Interviewer: What surface of the target does the binder cover?

Designer: The target is a bacterial NIPSNAP domain-containing protein, and the binder, a nanobody, lies across a helical stretch and the loop that leads from it into a strand. Nothing is measured in a lab: structures and outcomes alike are computed predictions.

Interviewer: The target's sequence is MYISRLTFHTLPGRTHEVEEKLITLLHWVEKAGGGRARVMRTHFGSLGAPDLIFEQEVEDPGTLETQIKKVTENRDFQQWAKEVSALLEQSSKRELYQITSPQSRVISLGEAA

The starting nanobody, numbered sequentially and not by an antibody scheme, is EVQLVESGGGVVQPGGSLRLSCAASGFTISRFNMAWYRQAAGIERELIASILDDGSTSYVDSVKGRFTISRDNSENTMYLQMNSLRAEDTGLYYCARLFDFYVLSVYWGQGTLVTVSS

How do they meet?

Designer: The binder's CDR1 lies along target loop residues E89 to S91, and D53 in CDR2 pairs with target K93. CDR3 covers the helical face, including target F77, A81 and S85. Each variant is made from the best design so far, the reference, and compared with it.

Interviewer: Does V106I do anything to binding?

Designer: Yes, it is predicted to weaken it. The binder's V106, in CDR3, rests against target A81 and K82. Isoleucine may be too bulky there, but the variant has no reliable pose to show that.

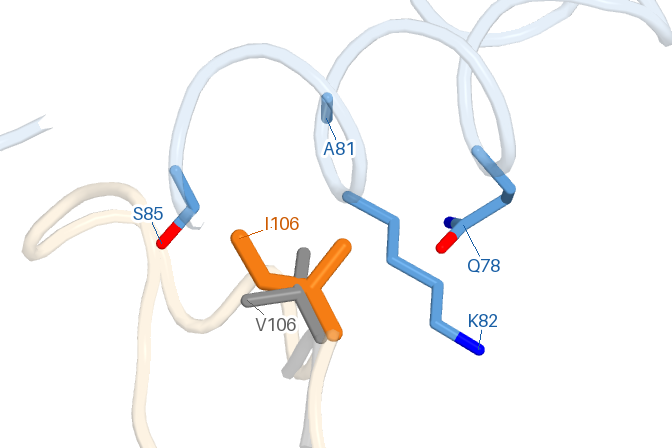
V106I near target A81 and K82, with the old side chain gray, the new one orange and target residues blue. Here and below, any dashes link polar atoms that lie close in one sampled model; the text goes by what most predictions agree on, which may be fewer bonds.

Interviewer: Does N33D/L104T compromise binding relative to the reference?

Designer: No, it is a predicted improvement and becomes the reference. In CDR1, D33 keeps the backbone hydrogen bond to target S91, packs against that residue and adds a salt bridge to target K93. In CDR3, T104 touches target F77 as leucine does. The charge pair is a plausible cause, though neither swap is tested alone.

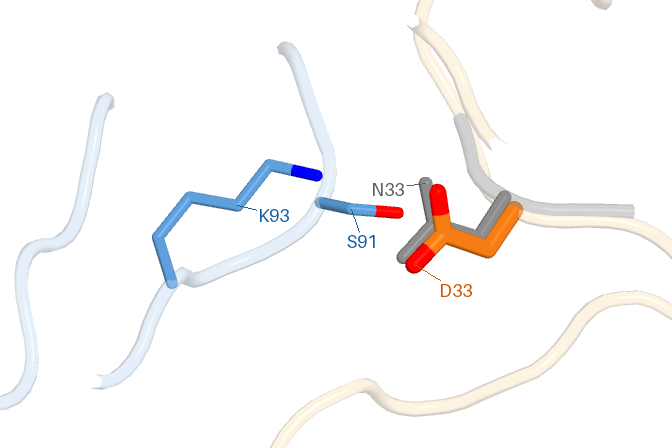
N33D beside target S91 and K93.

Interviewer: What happens when the binder carries F32I/D33N?

Designer: Predicted binding deteriorates sharply, and the binder cannot be placed with confidence. The swaps remove both the ring lying on target E89, Q90 and S91 and the charge facing K93, so either could be responsible.

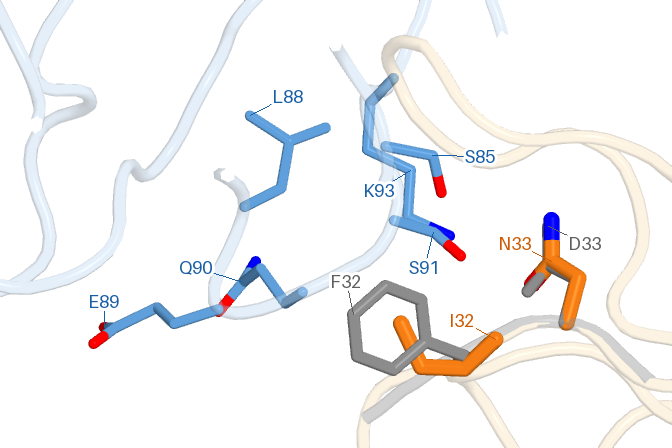
F32I/D33N laid onto the earlier design's pose, near target E89, Q90, S91 and K93.

Interviewer: Would Y102N loosen the binder's hold?

Designer: Unlikely; the modelled hold stays about the same, and the reference stands. This CDR3 position loses its contact with target I68, and binder Y107 loses a hydrogen bond to target K82. New contacts may compensate: binder L98 bonds to target S91, and binder F99 reaches target F8 and S92.

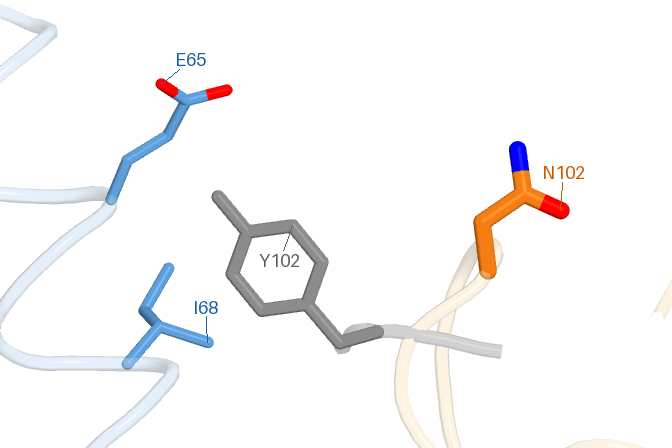
Y102N with target E65 and I68.

Interviewer: Does S105A favour binding or disfavour it?

Designer: The prediction favours it, so it joins N33D/L104T in the reference. Serine here only grazes target Q78, while alanine makes a backbone hydrogen bond to it. Binder L98 also gains its bond to target S91, and binder Y107 loses its bond to K82. A methyl group cannot hydrogen-bond, so the benefit may lie in how CDR3 settles.

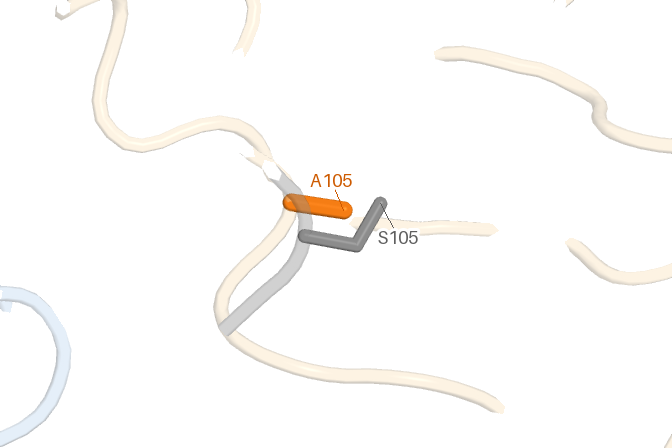
S105A, with no target residue close enough to be drawn.

Interviewer: Does R31T/F99Q affect binding at all?

Designer: Yes, it greatly weakens predicted binding. T31 keeps the backbone pairing with target S91 but gives up arginine's salt bridge to E89. In CDR3, F99 sits against target W80, A81, V84 and S85, while glutamine reaches only S85. A polar amide seems ill suited to that largely hydrophobic patch, though both losses may count.

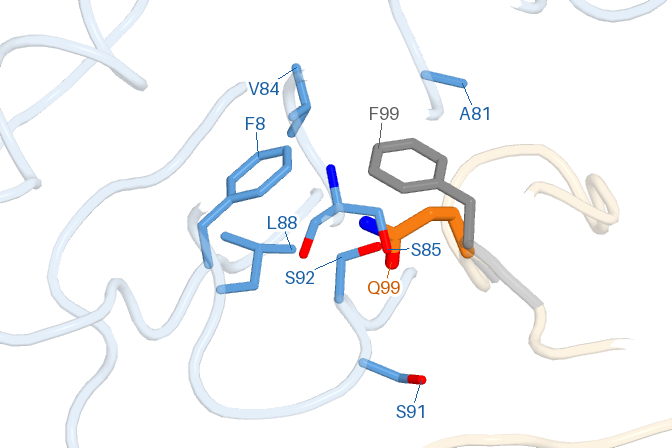
F99Q among target F8, A81, V84, S85 and L88.

Interviewer: Does Y102V/Y107N compromise binding?

Designer: Yes, it is expected to. V102 loses tyrosine's contacts with target I68 and R94, and N107 hardly reaches target K82, where the ring packs. Since position 102 tolerates asparagine, I suspect Y107N, but valine could have its own cost.

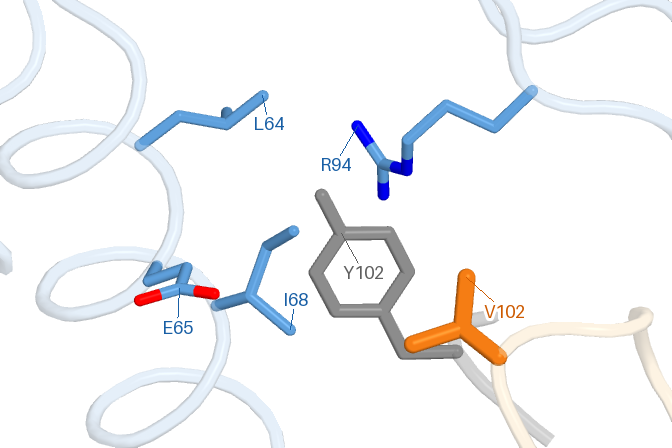
Y102V near target I68 and R94.

Interviewer: What becomes of binding with F99V?

Designer: It is predicted to deteriorate. Valine touches only target A81, leaving W80, V84 and S85, and binder L98 loses its bond to target S91. Binder F101 picks up target F8, W80 and S92, apparently without making up for the missing ring.

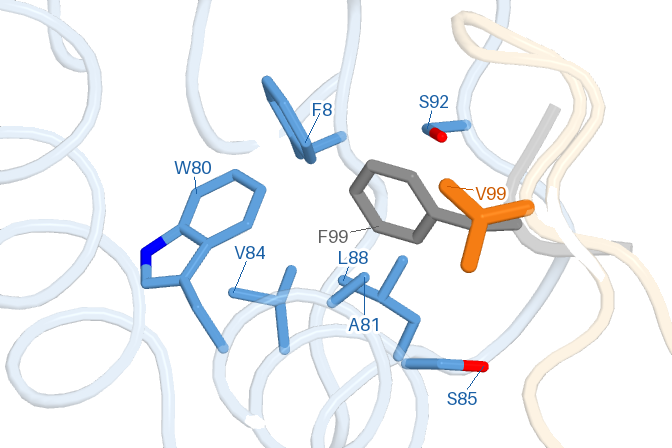
F99V facing target W80, A81, V84 and S85.

Interviewer: Would F32H be likely to compromise the hold?

Designer: Yes, the computed hold is far weaker. Phenylalanine spans target E89, Q90 and S91, while histidine keeps only Q90. This single swap suggests that a smaller, more polar ring covers the loop poorly.

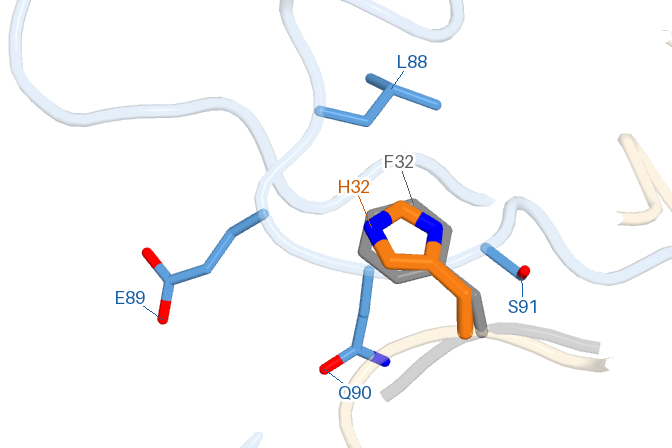
F32H against target E89, Q90 and S91.

Interviewer: Is F99I favourable or unfavourable?

Designer: Unfavourable, by prediction. Isoleucine reaches target A81 and S85 but misses W80 and V84, and binder L98 again loses its bond, although binder F101 and Y102 gain contacts. Hydrophobicity alone seems insufficient without the reach of a flat ring.

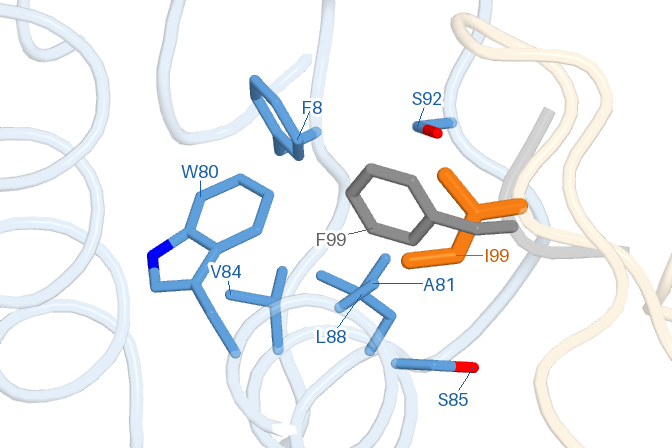
F99I facing target W80, A81, V84 and S85.

Interviewer: Does D33G/V106Y make any difference?

Designer: Yes, predicted binding is much weaker, with no dependable pose. Glycine removes the carboxylate that pairs with target K93, and tyrosine may crowd target A81 and K82. The two effects cannot be separated.

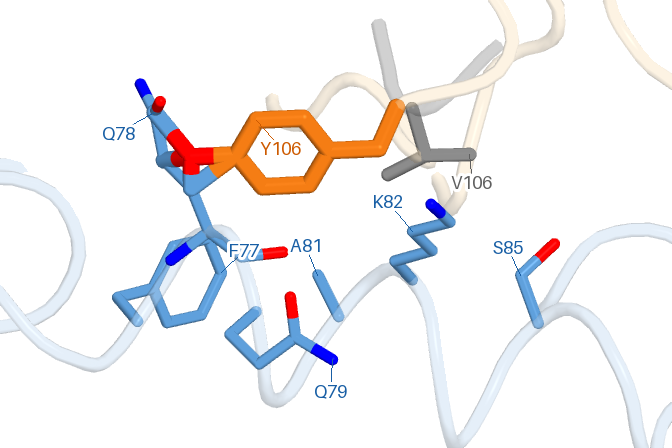
V106Y near target Q78, A81 and K82.

Interviewer: Does R31D/V106E set binding back?

Designer: Yes, severely in the prediction. D31 only brushes target E89 to S91, losing the salt bridge and backbone pairing, perhaps through repulsion by E89. E106 scarcely meets target K82 despite their opposite charges. Binder T104 and Y107 also lose their packing, while binder V103 gains target T72.

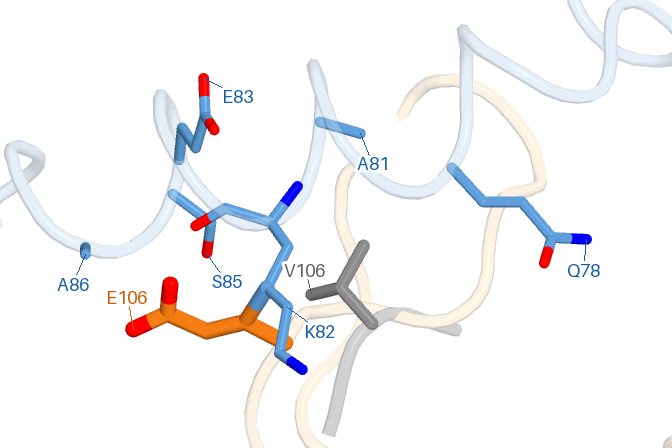
V106E near target A81, K82 and S85.

Interviewer: What happens with F101D/Y102N?

Designer: Predicted binding improves greatly, and this becomes the reference. F101 touches the target in the starting design but has no steady contact in the outgoing reference. D101 pairs backbone to backbone with target S92, lies against K93 and hydrogen-bonds to the backbone of R94. N102 gives up packing against target I68 and R94. Y102N alone is about neutral in an earlier background, which points to the aspartate, perhaps because a small polar residue suits the exposed backbone there.

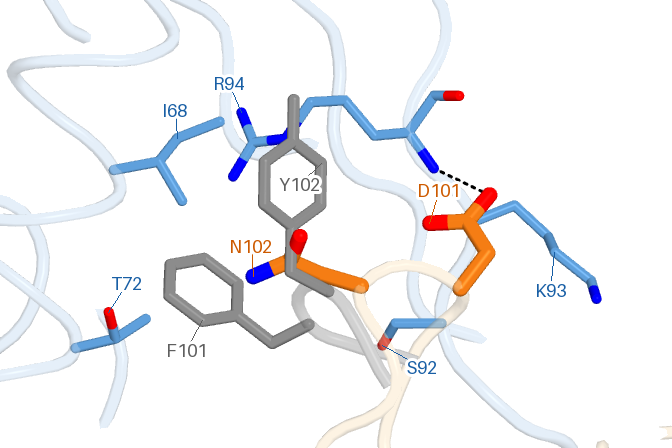
F101D/Y102N, with the old binder laid onto the new pose, near target I68, S92, K93 and R94.

Interviewer: Would R31Y/F99R loosen the hold?

Designer: Yes, the expected loss is large, and no trustworthy pose emerges. Tyrosine cannot form the salt bridge to target E89. The reference's F99 now also nestles against target F8, L88 and S92, and burying arginine's charge there is probably costly.

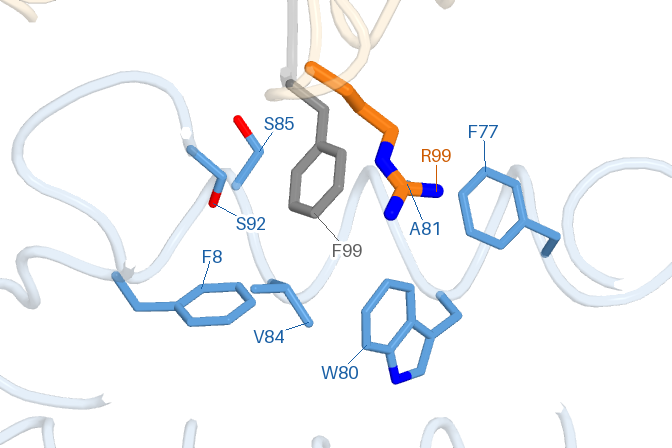
F99R laid onto the earlier design's pose, among target F8, W80, A81 and V84.

Interviewer: Does L98G/F99L help binding or hinder it?

Designer: It hinders modelled binding greatly. Both positions keep their backbone bonds, but L99 packs only against target A81, V84 and S85, losing F8, W80 and L88 among others. Glycine may also make CDR3 too flexible.

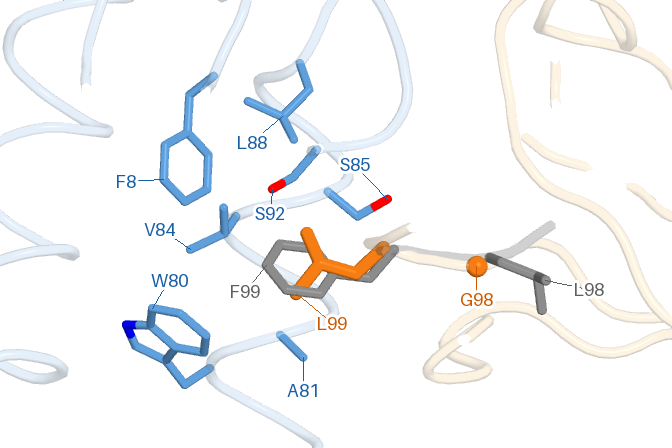
L98G/F99L with target F8, W80, V84 and L88.

Interviewer: Does D53Y/D100L change binding?

Designer: Yes, it is predicted to weaken it. Y53 trades the salt bridge with target K93 for packing and a hydrogen bond to target Q90. L100 adds contacts with target L6 and K93, but binder D101 loses its backbone pairing with S92. The added packing seems worth less than the lost polar bonds.

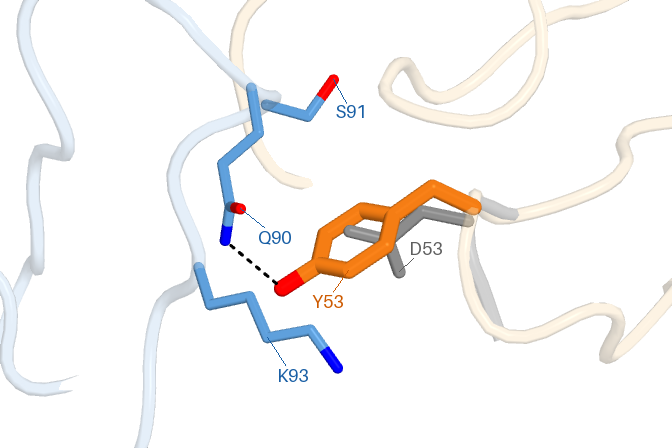
D53Y beside target Q90, S91 and K93.

Interviewer: Does N102W/V106D compromise binding?

Designer: Yes, heavily, as computed. W102 gains packing against target L64, I68 and R94, while D106 keeps target A81, bonds to S85 and leaves K82. Elsewhere, binder R31 loses packing with target Q90, and binder F99 with S85 and S92. The new contacts may come at those anchors' expense.

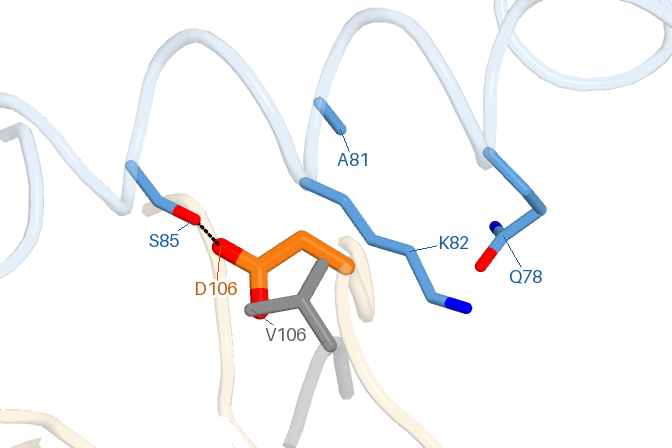
V106D near target A81, K82 and S85.

Interviewer: How does binding fare with F99L/A105S?

Designer: It is predicted to deteriorate sharply. S105 keeps the backbone bond to target Q78. L99 still bonds to target S92 but packs only against A81 and S85, and binder D100 and D101 lose contacts with S92. Both variants carrying F99L fare badly, which implicates leucine without isolating it.

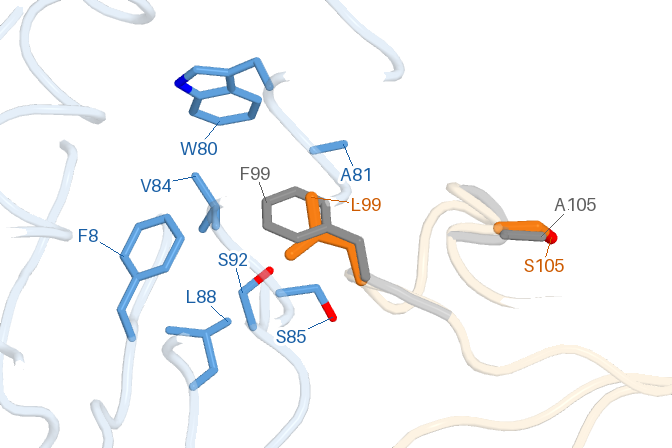
F99L/A105S with target F8, W80, A81, S85 and S92.

Interviewer: Which design comes out best overall?

Designer: The one carrying N33D/F101D/Y102N/L104T/S105A. It is predicted to bind far better than the start, with a confidently modelled interface. Its sequence is EVQLVESGGGVVQPGGSLRLSCAASGFTISRFDMAWYRQAAGIERELIASILDDGSTSYVDSVKGRFTISRDNSENTMYLQMNSLRAEDTGLYYCARLFDDNVTAVYWGQGTLVTVSS

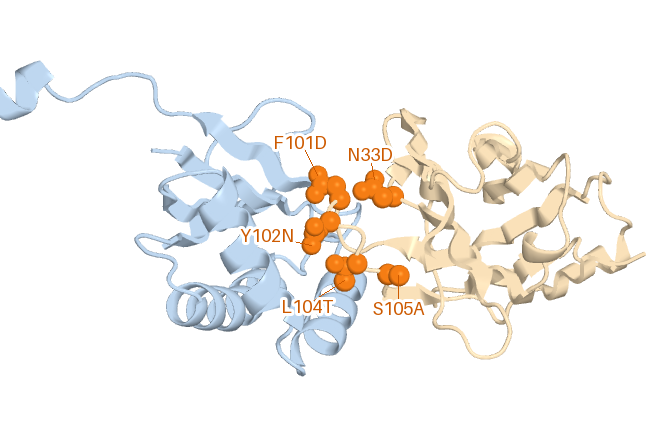
The whole final complex, target pale blue and binder pale orange, with side chains that differ from the start as orange spheres.

Interviewer: So what does this target want from a binder?

Designer: The predictions favour phenylalanine at two binder positions: 99, in the hydrophobic patch around target F8, W80 and V84, and 32, across the E89 to S91 loop. Single swaps support both. They also favour backbone pairing with target S91 and S92 through binder positions 31, 99 and 101.

Paired swaps suggest the rest: R31 opposite target E89, D33 and D53 around target K93, and a small polar D101 where the strand begins. Along the helix, the favoured binder has compact T104, A105 and V106, with Y107 against target K82. Position 102 can do without its ring.

The predictions argue against aliphatic, polar or charged replacements at binder position 99, histidine at 32, extra bulk or probably negative charge at 106, and packing gained at the cost of salt bridges or backbone bonds.